# Mutations in a helical minibinder against a DUF4176 protein

The starting design is a 93-residue minibinder that rests its third and fourth helices against a DUF4176 domain-containing protein from Erysipelotrichales.

Target sequence, possibly one domain of the protein: MLKEGTMVYFLMNGYVMSGQIMNVEGNEKEYTFSIEGYSGCEGPHVIYSNQIHYTVFLSQQEAEKYKDNPQMYLAAYC

Starting design: SKMMKNLNKILDIASGDSLSKKDRKKIKKLIRKMAKLAYKQVKKKYKKIVRQKLIMMVDFMFNYVDAEDDPKKVAELAAVFYMLLNYLIEKYN

Predicted starting complex, target first:
Amino acid sequence: MLKEGTMVYFLMNGYVMSGQIMNVEGNEKEYTFSIEGYSGCEGPHVIYSNQIHYTVFLSQQEAEKYKDNPQMYLAAYC
Amino acid sequence: SKMMKNLNKILDIASGDSLSKKDRKKIKKLIRKMAKLAYKQVKKKYKKIVRQKLIMMVDFMFNYVDAEDDPKKVAELAAVFYMLLNYLIEKYN
């Protein structure tokens, strides 16, 4: 279970973006969180913990793998 | 289908040599319509999870459509988005 304040990485506009996680809710088996500075029109996105290593990464290097493959990254949300 | 009709409109807008600001706005509206049509087809018990996925996928698509200068790449990603929406419908109906 990731701690609040942990730095995580994601892709936007062909760039690796980062932010600290916040609003961690749930338990170690299944939890949700938001990322500071990562919001839509309805406020901060709520991200399921099963997206870790698929669309949200623990290192910039891990996220960089998807920089040139927007189709694969988009598919990772499914 | 209505989703395919919306995709074909995106492909028509993206068939030229460049995308104007108006073109990008139209494409984004069509992307939102496709997502709404997919959401309607999802079983009630899965709508909350699928909605979270669709919100983030649409946000990604909007940022891509705004940033990408090559209409062909925009068209290609829109077609992939269409296929992924059908995958979500199949998975969660």

Binder helix 3 runs from the target loop carrying E42, H45 and Y48 across to target P70, Y73, L74 and Y77. Helix 4 shares target P70 and L74 and also covers Q71, A75 and the terminal C78. Every structure here, and every gain, loss or tie in binding, is computed rather than measured. Each design is compared with the parent sequence, the best one up to that point.

## Q52A/K53R/M57L

Introducing Q52A/K53R/M57L into the binder sharply lowers its predicted affinity. In the parent sequence, Q52 lies against target Y48, K53 hydrogen-bonds to the backbone of target Y77, and M57 touches target L74, Y77 and C78. The variant cannot be placed reliably, so it is unclear which of these helix 3 contacts suffers.

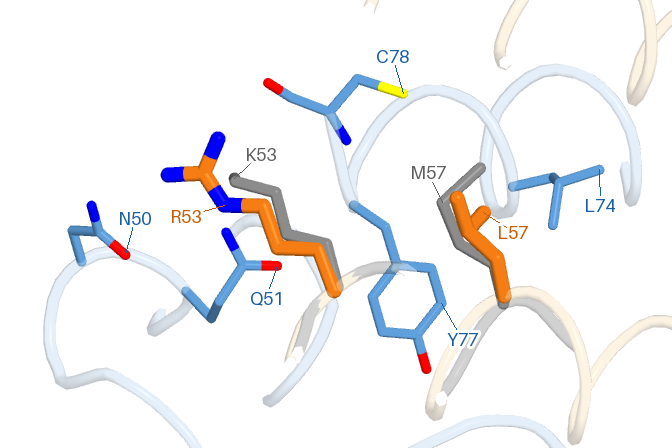
M57L and K53R overlaid on the parent pose near target L74, Y77 and C78, with old side chains gray, new ones orange and target residues blue. These views use one predicted model apiece and draw its polar contacts as dashes; the text follows the consensus of the predictions, so the two can differ.

## R51Y/F60R/E76D/L77S

With R51Y/F60R/E76D/L77S in place, the binder is expected to bind far worse. No dependable pose emerges, but tyrosine cannot keep R51's salt bridge to target E42. F60R and L77S also put charged or polar groups where hydrophobic ones cover target P70 and L74, a plausible further cost.

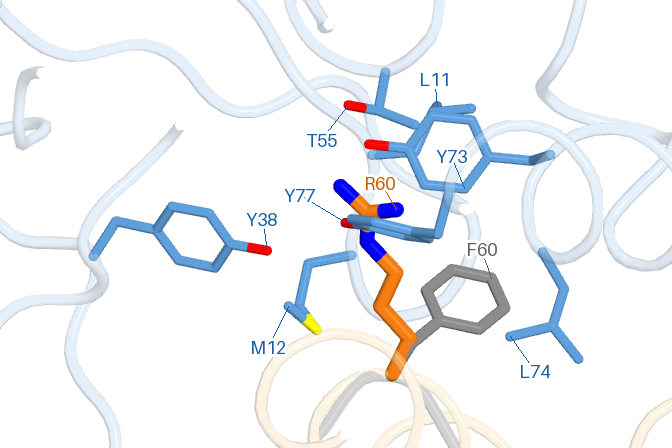
F60R overlaid on the parent pose among target L11, M12, Y73 and L74.

## I31L/M56Q/E76D/V80F

In silico, the I31L/M56Q/E76D/V80F design's affinity improves over the parent sequence. Q56 keeps methionine's packing against target H45 and Y77, while its amide adds hydrogen bonds to target Q51 and the V46 backbone. The larger F80 extends from target Q71 to A75. L31 makes no lasting contact and D76 only grazes target Q71, so positions 56 and 80 are the likelier contributors, though neither is isolated. All four mutations carry forward.

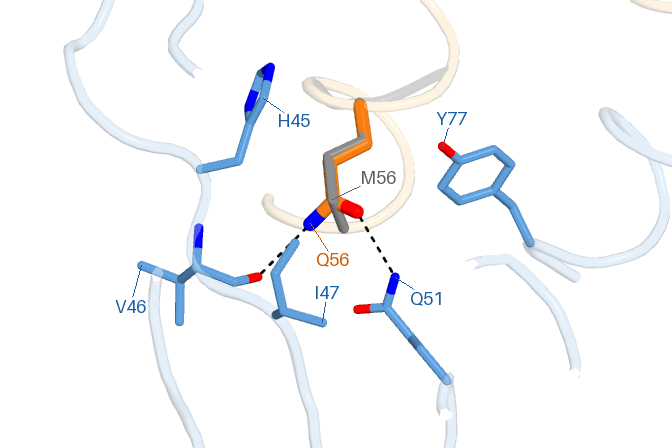
M56Q beside target H45, V46, Q51 and Y77.

## I49E

Set against the parent sequence, I49E is predicted to bind tighter. Glutamate at this helix 3 position still leans on target Y48 and adds a hydrogen bond to target N50, which isoleucine's side chain cannot make. I49E joins the parent sequence.

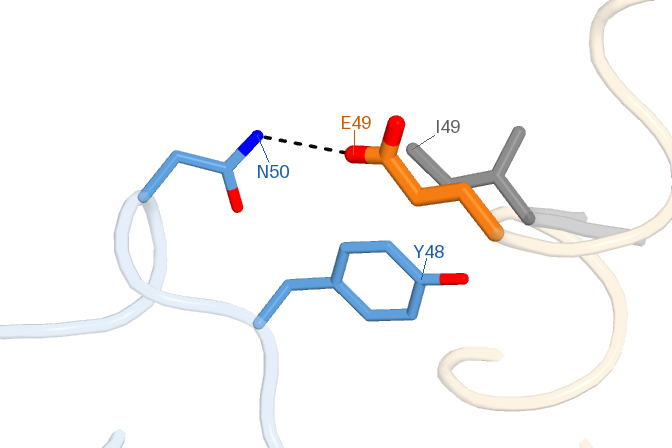
I49E beside target Y48 and N50.

## D59S/N63Q/Y64H

D59S/N63Q/Y64H greatly diminishes modelled binding. D59 both packs against and hydrogen-bonds to target H45, whereas the shorter serine hardly reaches it. H64 gives up tyrosine's contact with target P70, while Q63 stays on target M12. Either loss along helix 3 could explain the drop.

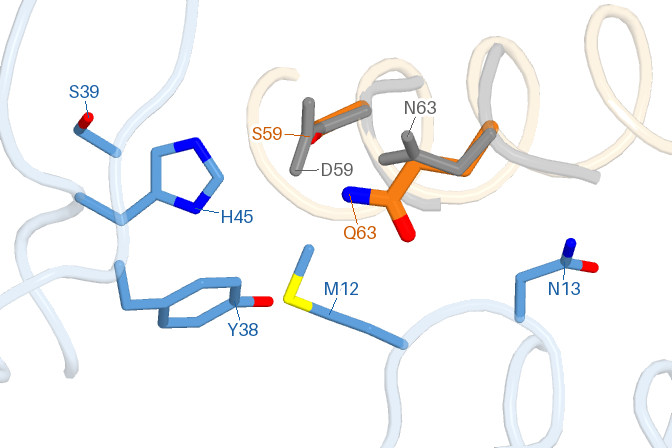
D59S and N63Q near target M12, N13 and H45.

## N63W/A67G/L77I

With N63W/A67G/L77I, affinity is expected to stay about where it is. W63 spreads from target M12 onto N13, I77 keeps target Q71 and L74 but loses P70, and position 67 remains peripheral. A small gain and loss may cancel. The parent sequence is retained.

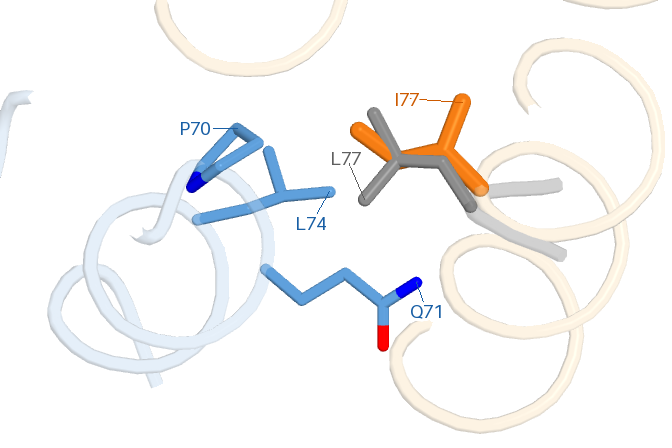
L77I near target P70, Q71 and L74.

## F80Y

Introducing F80Y leaves predicted affinity essentially unchanged. Both rings lie on target Q71 and A75, suggesting that the hydroxyl is tolerated but adds little. Binder K53 gains a contact with target Y77 without evident benefit, and F80 stays.

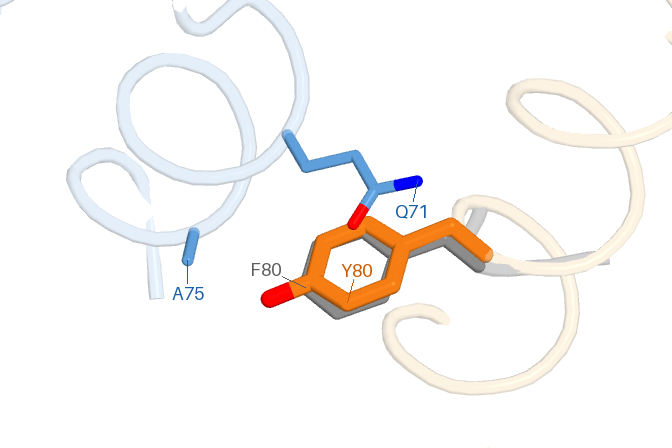
F80Y beside target Q71 and A75.

## E49L

With E49L in place, the binder is expected to bind worse. Leucine holds neither the hydrogen bond to target N50 nor the packing on Y48, and binder Q52 slips off target V46. A new contact between binder M57 and target C78 apparently does not compensate.

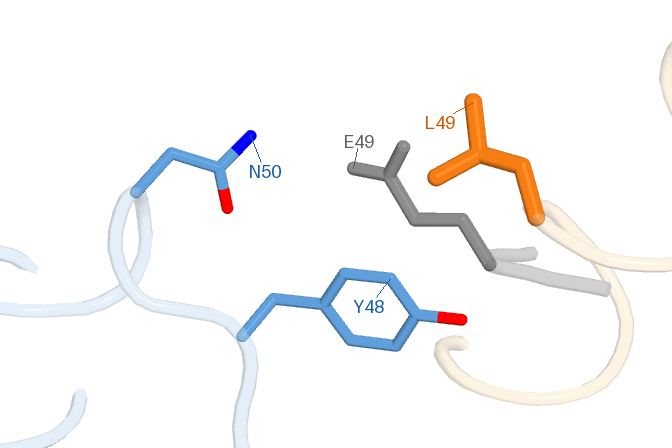
E49L near target Y48 and N50.

## Q52K/Q56F/D59S/N63V

The computed affinity of Q52K/Q56F/D59S/N63V declines steeply relative to the parent sequence. There is no trustworthy pose to inspect. The mutations replace both Q56, bonded to target V46 and Q51, and D59, bonded to target H45, so a disrupted polar network is a reasonable inference.

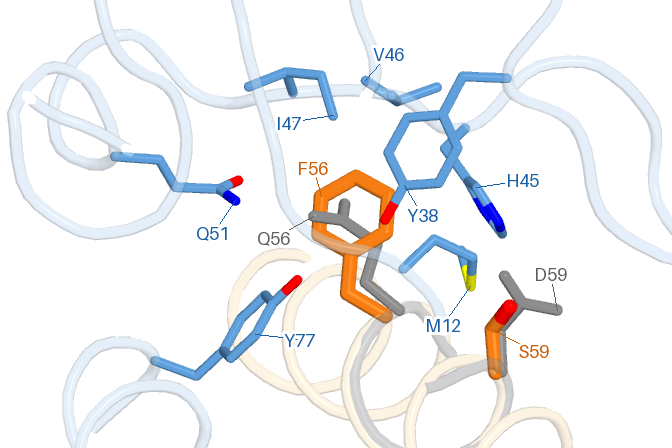
Q56F and D59S overlaid on the parent pose near target H45, V46, Q51 and Y77.

## K53R/F60Y/L84F/Y87A

Compared with the parent sequence, K53R/F60Y/L84F/Y87A is predicted to bind far more weakly, and its placement is uncertain. In the parent sequence, K53 now bonds to target N50, F60 sits among target P70, Y73 and L74, and L84 and Y87 both meet target C78. A buried hydroxyl at 60, crowding at 84, the missing ring at 87 or the larger charged group at 53 could each contribute.

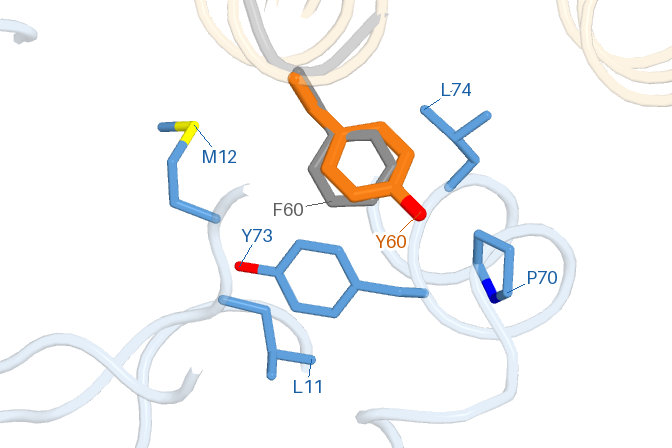
F60Y overlaid on the parent pose among target L11, M12, P70, Y73 and L74.

## E49Y

E49Y diminishes modelled binding. Tyrosine keeps both the packing on target Y48 and the hydrogen bond to N50, so local contacts do not explain the result. The cost may lie elsewhere: binder R51 loses its salt bridge to target E42, although binder R32 forms one instead and I55 also meets that glutamate.

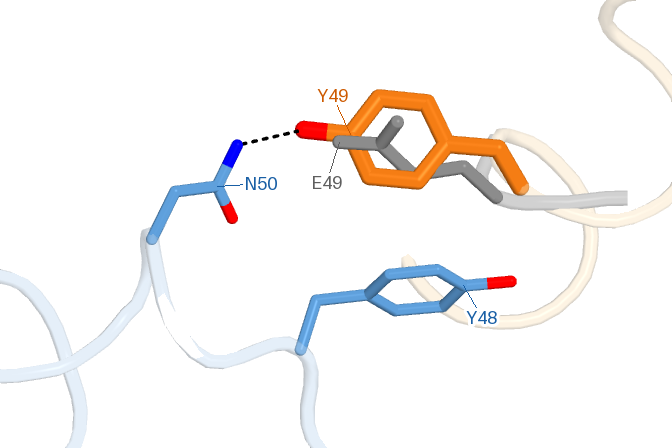
E49Y beside target Y48 and N50.

## R32T/K48L/K53L/Y87F

With R32T/K48L/K53L/Y87F, affinity is expected to fall substantially. L53 loses lysine's hydrogen bond to target N50 and its packing on target Q51, while F87 only brushes target C78. Binder positions 32 and 48 lose contacts that are already marginal. The whole binder also shifts, making individual effects hard to separate.

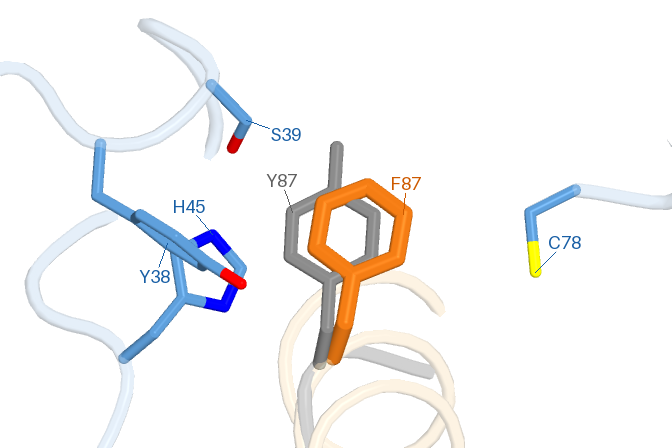
Y87F, with the parent binder overlaid on the new pose, near target Y38, S39, H45 and C78.

## R51N/Q56R/L88F

Introducing R51N/Q56R/L88F greatly lowers predicted affinity. Binder N51 forfeits the salt bridge to target E42. R56 lies along target H45, I47 and Y77 but lacks glutamine's hydrogen bonds, while F88 stays on target C78. The lost polar pairings are the likeliest cause.

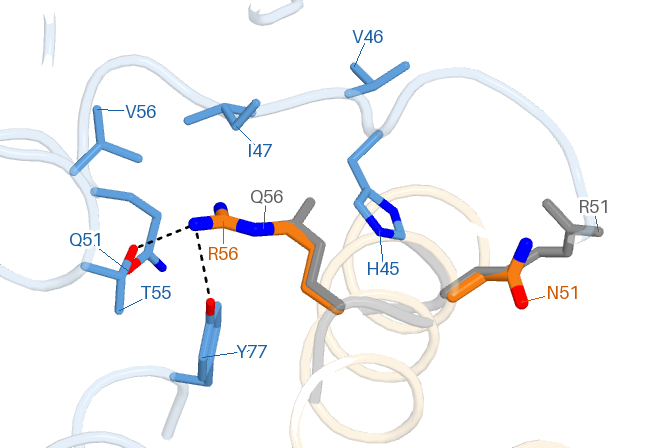
Q56R and R51N with target H45, V46, I47, Q51 and Y77.

## L30Y/E49I/Q56M/D76E

With L30Y/E49I/Q56M/D76E in place, the binder is expected to bind much worse, and no reliable complex results. Reverting positions 49 and 56 removes side chains that bond to target N50, V46 and Q51. Binder L30 has no steady target contact, but tyrosine there might disturb the fold.

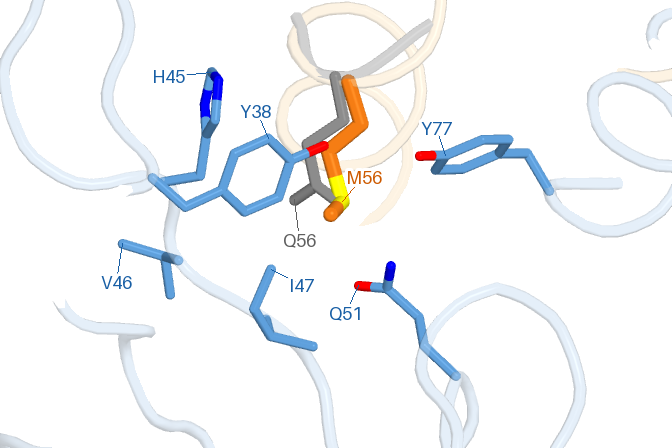
Q56M overlaid on the parent pose near target H45, V46, Q51 and Y77.

## Q52Y/Q56F/F80H

In silico, the affinity of Q52Y/Q56F/F80H falls far below that of the parent sequence. Y52 stays on target V46 and Y48, and H80 trades target A75 for a hydrogen bond to the Q71 backbone. F56 touches target Y38, H45, I47 and Y77 but cannot make glutamine's hydrogen bonds, suggesting that broader packing is a poor substitute here.

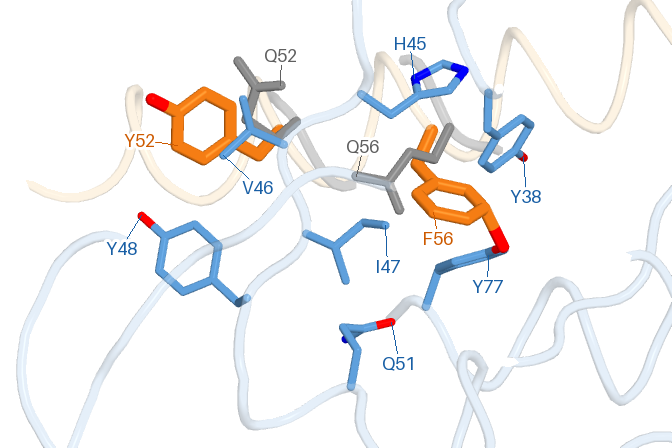
Q56F and Q52Y among target Y38, H45, V46, I47, Y48 and Y77.

## M3I/Y39L/N86Q

Set against the parent sequence, M3I/Y39L/N86Q is predicted to bind tighter. None of these positions, in helices 1, 2 and 4, steadily touches the target before or after. Elsewhere, binder F60 gains packing on target M12, and Y64 gains a backbone hydrogen bond to target N13. The helices may settle differently, but the contacts do not show how. All three mutations carry forward.

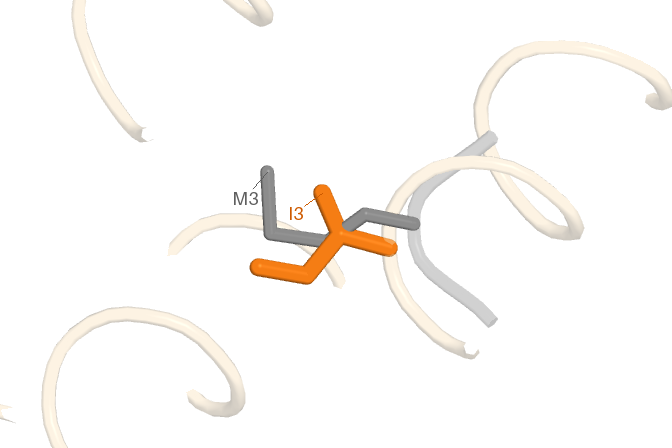
M3I, with no target residue near enough to draw.

## E49I/Q56M/F80V

E49I/Q56M/F80V strongly diminishes modelled binding. I49 disengages from target Y48 and N50, and V80 no longer reaches target A75. M56 packs widely but loses the hydrogen bonds to target V46 and Q51. Binder K53 also swings from target N50 and Q51 to the backbone of Y77 and C78. This joint reversion supports the value of E49, Q56 and F80 as a group.

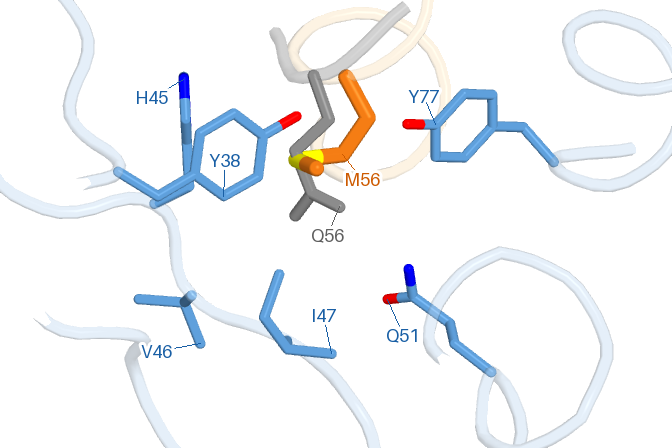
Q56M among target Y38, H45, V46, I47, Q51 and Y77.

## The design with M3I/I31L/Y39L/I49E/M56Q/E76D/V80F/N86Q

The best design overall combines these eight mutations. It has a confidently modelled interface and is predicted to bind far better than the start.

Final sequence: SKIMKNLNKILDIASGDSLSKKDRKKIKKLLRKMAKLALKQVKKKYKKEVRQKLIQMVDFMFNYVDAEDDPKKVADLAAFFYMLLQYLIEKYN

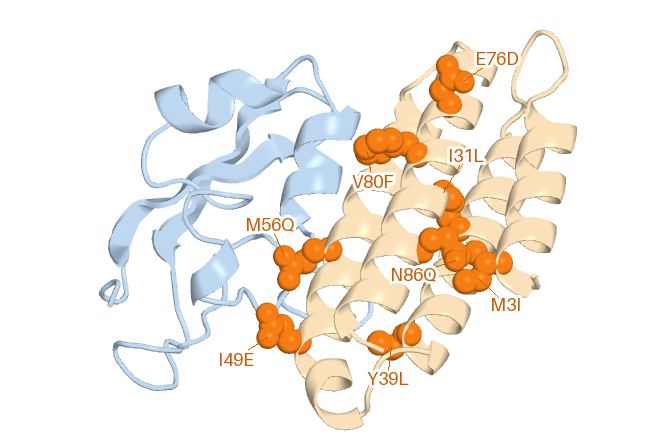
The final complex, with the target pale blue, the binder pale orange and side chains that differ from the start as orange spheres.

## What this target wants from a binder

The predictions favor specific polar partners early in helix 3. Glutamate at binder position 49, facing target Y48 and N50, has the cleanest support, outperforming isoleucine, leucine and tyrosine in single mutations. Evidence from combined mutations favors glutamine at 56 for target V46 and Q51, arginine at 51 for target E42, lysine at 53 for target N50, and aspartate at 59 for target H45.

Around target L74, the predictions favor hydrophobic cover from binder M57, F60, M61, L77 and L84, with Y87 and L88 on target C78 and K91 bonded to its backbone. Either phenylalanine or tyrosine at 80 spans target Q71 and A75. Binder positions 63, 67 and 77 tolerate at least one joint change, and mutations away from the interface can help.

The predictions argue against exchanging the hydrogen bonds at binder position 56 for bulk, shortening D59, removing R51's charge, or adding polarity at F60. Each of these appears only alongside other mutations, so their individual costs remain inferred.